# Substitutions in a minibinder against an Alistipes TlpA family reductase

The starting design is a helical minibinder of 64 residues that rests its second and third helices against a TlpA family protein disulfide reductase from Alistipes. All structures and effects described here come from computational prediction, with nothing measured in the lab.

Target sequence: MGRFCLAVVVLLFSAGSCPAQRLVVGEKAPELKVGEWLLHKDALSDSRPTLVEFFFSRSEPSLRRLTVLDGFIRDHSERLNVILMVRESRERLAAALEGKGYAFTVALDDGNRTFAAYGVQFVPFAVLFDARGRVVWFGNSSKFGDAELQRELGWN

Starting design: SLIEEIIAALKQMDPGTARRRAFATLLTLEDMLRAARERGPERAAEAERAADRLEKYYNYISEQ

Computed backbone of the complex, before any changes:
Amino acid sequence: MGRFCLAVVVLLFSAGSCPAQRLVVGEKAPELKVGEWLLHKDALSDSRPTLVEFFFSRSEPSLRRLTVLDGFIRDHSERLNVILMVRESRERLAAALEGKGYAFTVALDDGNRTFAAYGVQFVPFAVLFDARGRVVWFGNSSKFGDAELQRELGWN
Amino acid sequence: SLIEEIIAALKQMDPGTARRRAFATLLTLEDMLRAARERGPERAAEAERAADRLEKYYNYISEQ
């Protein structure tokens, strides 16, 4: 039975996936299809730009992003939304998040709908959009720090 | 093993493609782990070992 499950994974791996979704700076970001808000939904304001970071706890670079994202929201809470978008079990998420006191918002994807709509092919991956929902920046967020954030938003 | 065959295939790809395919495969494995646990801990254990093995490779290629 376990070999059958892995055989299905091999077949899906061999078939690949067709990348159909694209992000374009200046265009509207795809809708966030949230299955459940896990932390700090009430901190969000539609009058602010939003950084959405796609996360996976098996990625060490993605884990290293958590303290950076916490710093963004702690430094800019009145002018920035920060959302961690996740799609893994609560058990794995608890291991990464519980007891840390992170201030960013955490949202559980509705199945794979948000990951798919944003065309997420690796983590850490982030999308920054303005208060009107237009994409300002997207990409590999491994090196996306406070200087990059402020530059992309025109804050300096 | 089947996971080692996947990793061998990933090693033949350029690093960017390998990272994207490894990520997609890890996400699939995590989805299947939840279903496997409902059918017995033995089935979850094999899938968990496969995910742990691929995770190591994914992190290796992600740091390059």

On binder helix 2, Phe23 nestles among target Phe56 and the loop from Val120 to Val123, while Arg19 and Arg20 lie against target Phe122 and Gln121, respectively. Binder Leu26, Leu27 and Glu30 also meet Phe56, and Leu27 and Asp31 engage target Arg87.

Target Arg58 forms salt bridges with binder Glu30 and with Glu48, Asp52 and Glu55 on helix 3. Farther along that helix, Tyr58 and Asn59 hydrogen bond to the target backbone, and Glu63 pairs with target Arg64. Each trial is compared with the reference, the best design so far, which at first is this one.

## Trial 1: N59S

With N59S, on helix 3, the design is predicted to bind much more weakly. Binder Asn59 hydrogen bonds to the backbone of target Arg58 and Glu60 and rests against Glu60. The variant cannot be placed reliably on the target, so its contacts are unknown, but serine is probably too short to reproduce the amide's bonds. Asn59 stays.

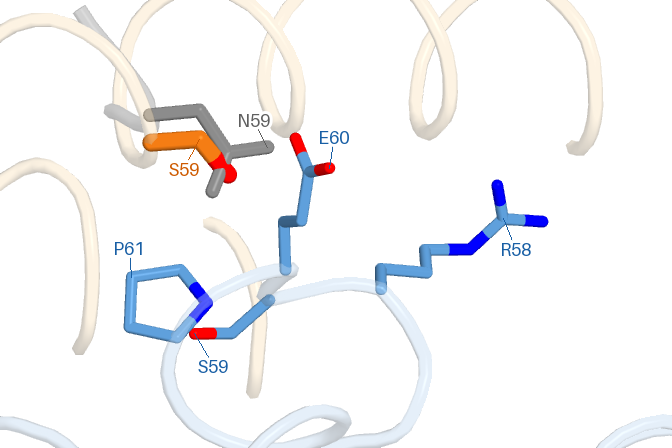
N59S beside target Arg58, Ser59, Glu60 and Pro61, with the old side chain in gray, the new one in orange and target residues in blue. Here and below, any dashes link polar atoms that lie close in one sampled model; the text counts only contacts that most of the models share.

## Trial 2: E46V

The helix 3 substitution E46V is predicted to diminish binding greatly. Binder Glu46 has no consistent partner on the target, and the variant has no dependable placement, so contacts do not explain the loss. Valine's poor fit in helices may unsettle the binder itself. The reference keeps Glu46.

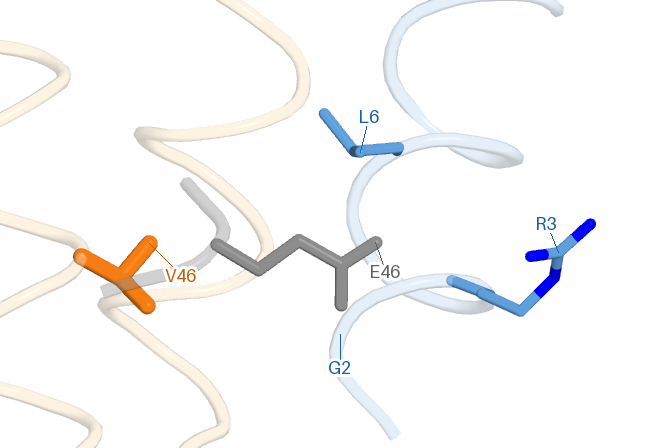
E46V, with the variant laid onto the earlier design's pose, near target Gly2, Arg3 and Leu6.

## Trial 3: N59G

The N59G variant is predicted to bind far worse. Glycine has no side chain to replace the bonds from binder Asn59 to the backbone of target Arg58 and Glu60, and no trustworthy bound arrangement emerges. Glycine may also loosen the helix, although the similar result with serine points to the missing amide. Asn59 is retained.

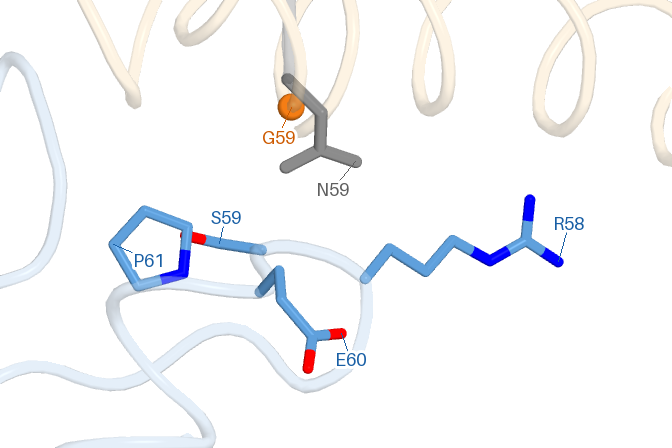
N59G with target Arg58, Ser59, Glu60 and Pro61.

## Trial 4: R19N

R19N, on helix 2, is predicted to boost binding. Binder Arg19 lies against target Phe122, which the shorter Asn19 only grazes. Elsewhere, binder Ser62 gains contact with target Pro61, while binder Tyr58 loses its hydrogen bond to the backbone of target Val123. Removing the long side chain may let the helices settle differently, though these mixed changes give no clear cause. R19N is carried forward in the new reference.

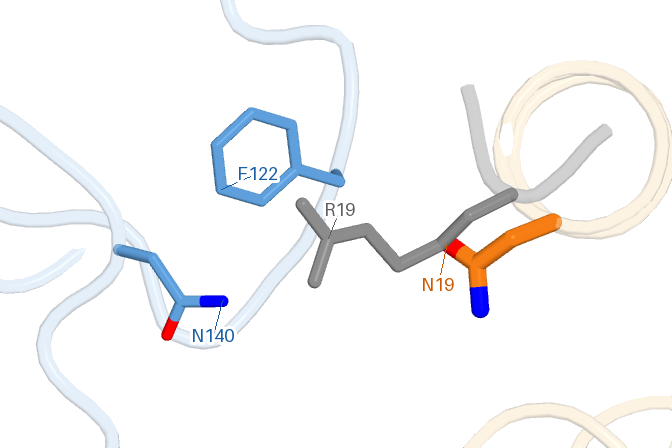
R19N with target Phe122 and Asn140.

## Trial 5: N59T

Adding N59T gives a design predicted to bind much more weakly. Binder Thr59 keeps the hydrogen bond to the backbone of target Arg58 but loses asparagine's hold on target Glu60. The binder moves, bringing its Arg43 against target Met1 and breaking salt bridges from its Glu30 and Asp52 to target Arg58 and from its Glu48 to target Arg92. Together with serine and glycine, this suggests that the site needs the reach and geometry of asparagine's amide. The reference is unchanged.

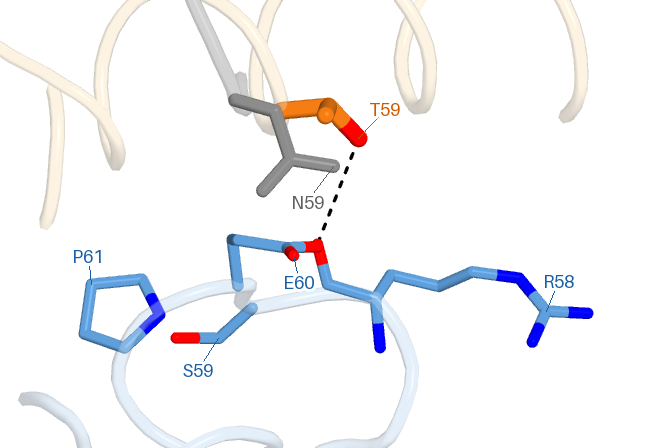
N59T next to the target stretch from Arg58 to Pro61.

## Trial 6: R34K

With R34K, on helix 2, the design is predicted to bind more tightly. Binder Arg34 only brushes target Arg87, Glu88 and Ser89, and Lys34 has no lasting target contact. The binder repositions, however, so that Leu2 and Ile6 on helix 1 meet target Val10, and binder Leu10 meets target Phe13. Since the charge is preserved, the gain may come indirectly from this added hydrophobic contact. R34K joins R19N in the reference.

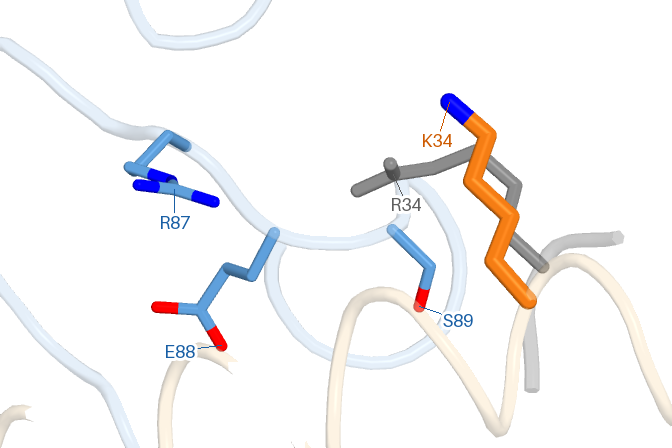
R34K with target Arg87, Glu88 and Ser89.

## Trial 7: R37E

The charge reversal R37E, on helix 2, is predicted to diminish binding. Binder Arg37 makes glancing contact with target Ser89, whereas Glu37 finds no regular partner. Binder Glu30 also ends up near the similarly charged target Glu88. Extra negative charge probably suits this region poorly, since the target presents both Glu88 and Glu91. Arg37 stays.

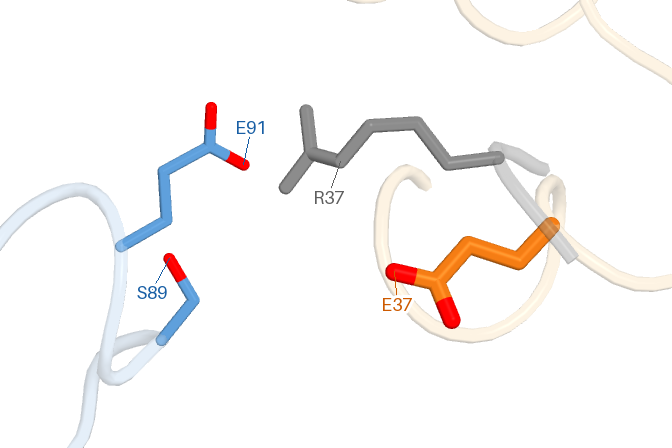
R37E with target Ser89 and Glu91.

## Trial 8: E30Y

E30Y, on helix 2, yields a variant predicted to bind far worse. In the current reference, binder Glu30 sits at the edge of contact with target Arg58, Glu88, Ser89 and Arg92. The tyrosine variant's position on the target is uncertain. A plausible reading is that a large ring cannot fit among these polar residues. The substitution is dropped.

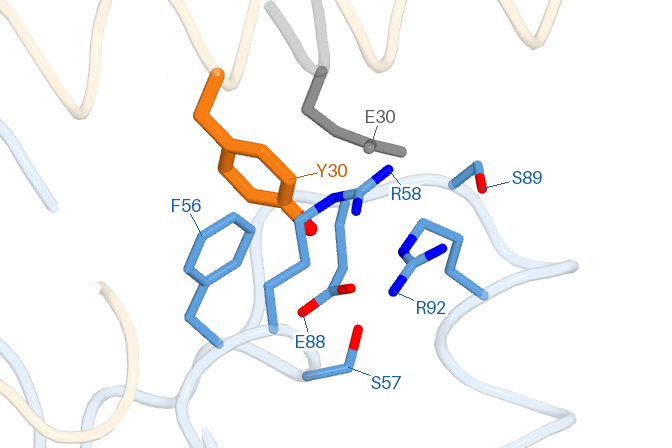
E30Y, with the variant laid onto the earlier design's pose, among target Phe56, Arg58, Glu88, Ser89 and Arg92.

## Trial 9: E55R

With E55R, on helix 3, the design is predicted to bind far more weakly. Binder Glu55 lies along target Arg58 and forms a salt bridge with it. Arg55 still touches that residue but sets positive charge against positive charge, the likely cause of the loss.

The binder also moves. Its Arg37 approaches target Arg92, another like-charge pairing, and its Met32 meets target Phe4. Binder Leu2 trades target Ala7 and Val10 for Val9, and binder Ile6 leaves Val10. The reference keeps Glu55.

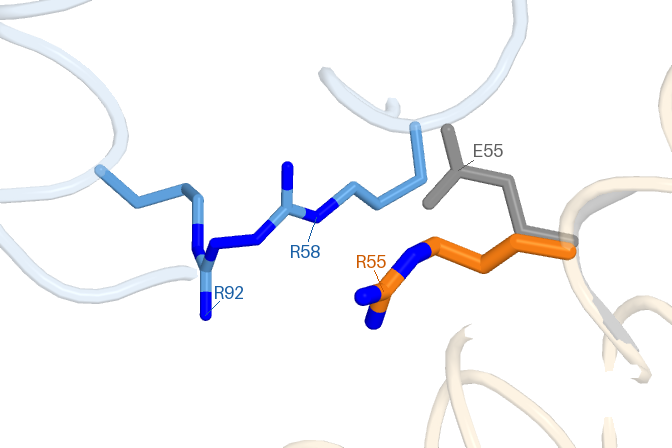
E55R with target Arg58 and Arg92.

## Trial 10: L33Y

The helix 2 variant L33Y is predicted to bind better. Binder Leu33 scarcely reaches target Arg58, whereas the longer Tyr33, with its polar hydroxyl, hydrogen bonds to target Glu91. Its neighbors engage too: binder Lys34 bonds to the backbone of target Arg87 and rests on Ser89, and binder Arg37 forms a salt bridge with Glu91.

This polar network appears to outweigh losses on helix 1, where binder Leu2 leaves target Val10, and binder Ile6 and Ala9 leave target Phe13. The reference now carries R19N, R34K and L33Y.

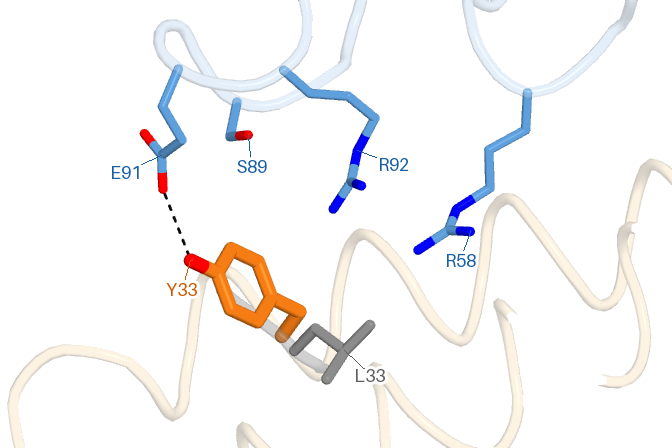
L33Y with target Arg58, Ser89, Glu91 and Arg92.

## Trial 11: M32L

M32L, on helix 2, is predicted to leave binding about the same. Binder Met32 skims target Leu6, while Leu32 sits against target Phe4. Exchanging one hydrophobic contact for another near the target's N terminus seems to matter little. Met32 remains.

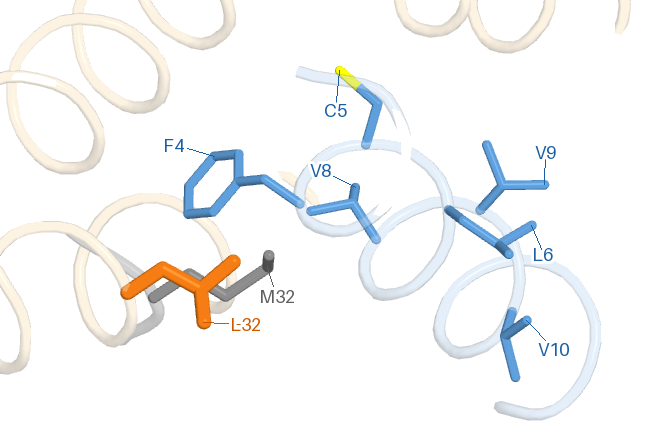
M32L near target Phe4, Cys5, Leu6 and Val8 to Val10.

## Trial 12: E30T

The E30T variant is predicted to bind about as well as the reference. By now binder Glu30 touches target Glu88, bonds to the backbone of Ser89 and pairs with Arg92. Thr30 makes only faint contact with target Phe56, Arg87 and Glu88, and the hydrogen bonds from binder Tyr33 and Lys34 disappear. The contacts do not explain why this costs so little. Set beside E30Y, tested on an earlier reference, it suggests that bulk matters more than charge here. Glu30 is kept.

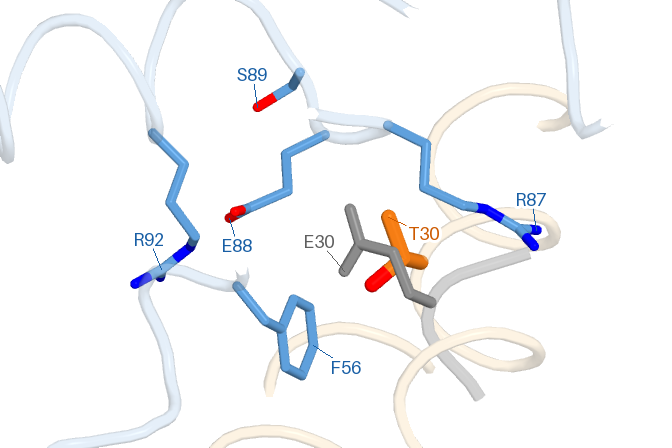
E30T with target Phe56, Arg87, Glu88, Ser89 and Arg92.

## Trial 13: E48L

Predicted binding is essentially unchanged by E48L, on helix 3. Binder Glu48 forms salt bridges with target Arg58 and Arg92, which Leu48 merely brushes, and binder Glu30 also loses its bridge to Arg92. Binder Asp52 and Glu55 may supply enough negative charge around Arg58 to compensate. The reference keeps Glu48.

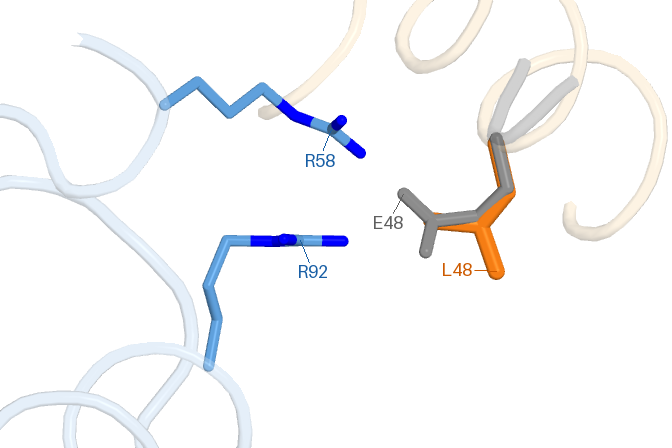
E48L with target Arg58 and Arg92.

## Trial 14: R20Y

R20Y, on helix 2, is predicted to diminish binding sharply. Binder Arg20 lies against target Gln121, and with tyrosine there is no reliable complex to inspect. A rigid ring may fit this loop less easily than a flexible arginine, or the lost charge may matter. Arg20 stays.

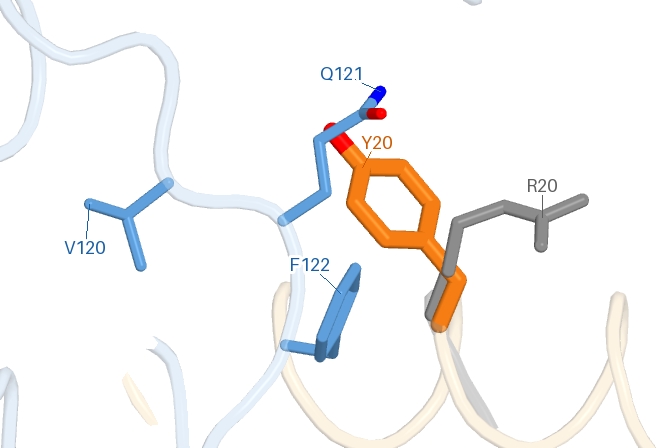
R20Y, with the variant laid onto the earlier design's pose, beside target Val120, Gln121 and Phe122.

## Trial 15: E63R

With E63R, near the end of helix 3, the design is predicted to bind about as tightly as before. Binder Glu63 forms a salt bridge with target Arg64, and Arg63 forms one with target Glu60 instead. The target offers both charges here, which probably explains the tolerance. The substitution is not carried forward.

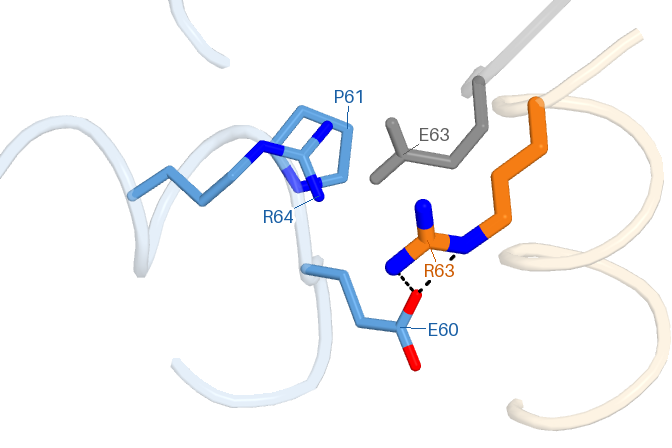
E63R with target Glu60, Pro61 and Arg64.

## Trial 16: Y58T

The helix 3 variant Y58T is predicted to bind much worse. Binder Tyr58 rests against target Ser59, while the smaller Thr58 hardly reaches either Ser59 or target Arg58. The hydrogen bond from binder Tyr33 to target Glu91 is lost as well. The ring probably fills space that steadies the wider interface, and threonine may also weaken the helix. Tyr58 is retained.

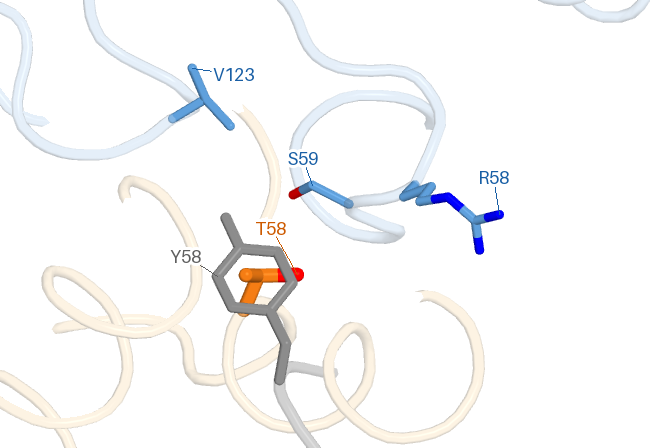
Y58T with target Arg58, Ser59 and Val123.

## Trial 17: R37K

R37K is predicted to make little difference to binding. Binder Lys37 preserves the salt bridge that Arg37 makes with target Glu91. Given the earlier loss with glutamate, positive charge seems to count for more than the particular basic side chain. The reference keeps Arg37.

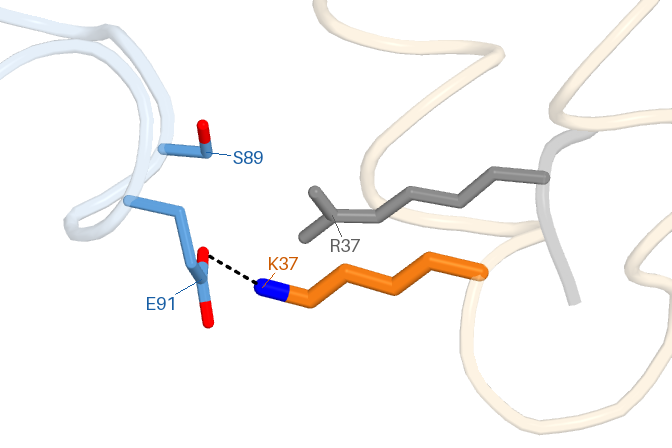
R37K with target Ser89 and Glu91.

## Trial 18: A51L

With A51L, on helix 3, the design is predicted to bind more weakly. Both alanine and leucine touch target Arg58, but the surroundings change. Binder Glu30 gains a salt bridge to Arg58, comes close to the negative target Glu88 and loses its bond to the backbone of target Ser89. Binder Tyr33 and Lys34 lose their bonds to target Glu91 and Arg87, respectively. The larger side chain probably crowds Arg58 and disturbs the adjoining network, and Ala51 stays.

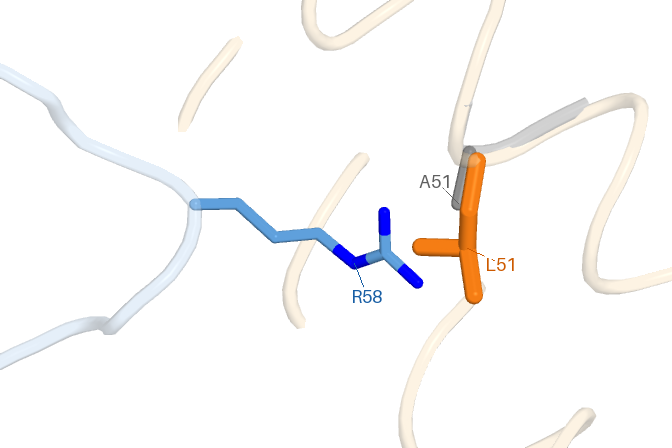
A51L with target Arg58.

## The final design

The best design of the series is the trial 10 variant, which combines R19N, L33Y and R34K. It is predicted to bind much more tightly than the starting design, and its interface is modelled with confidence.

Final sequence: SLIEEIIAALKQMDPGTANRRAFATLLTLEDMYKAARERGPERAAEAERAADRLEKYYNYISEQ

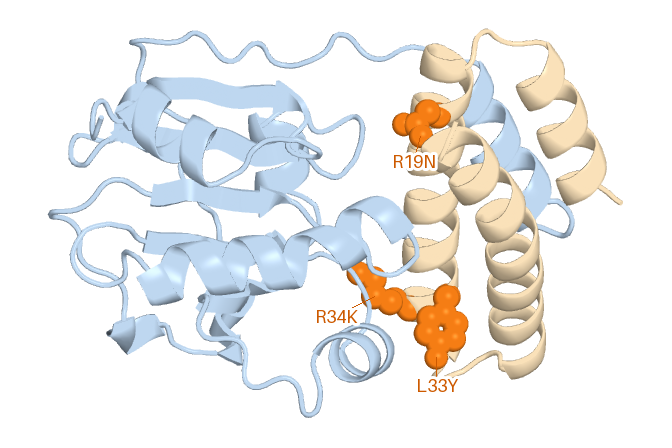
The whole final complex, with the target in pale blue, the binder in pale orange and the side chains that differ from the start as orange spheres.

## What this target wants from a binder

The modelled interface has a hydrophobic center, with binder Phe23, Leu26 and Leu27 on target Phe56 and Phe23 also against the Val120 to Val123 loop. Binder Asp31 pairs with target Arg87, and binder Leu2, Ile6, Ala24 and Thr28 meet the target's hydrophobic N-terminal helix. None of these positions is varied, so their value is inferred from structure alone.

On binder helix 3, the predictions favor asparagine at 59 for the backbone of target Arg58 and Glu60, and tyrosine at 58 against target Ser59. Beside target Arg58, they favor an acidic residue at binder position 55 and a small one at 51. On helix 2, they favor tyrosine at 33 and a basic residue at 37 facing target Glu91, along with arginine at 20 against target Gln121. Asn19 and Lys34 are each preferred to arginine, possibly through how the binder settles. M32L, E30T, E48L and E63R are individually tolerated.

The predictions argue against like charges facing target Arg58 or Glu91, tyrosine at binder positions 20 or 30, added bulk at 51, and smaller side chains at 58 or 59. They also disfavor valine at binder position 46, even though the glutamate there has no regular contact with the target.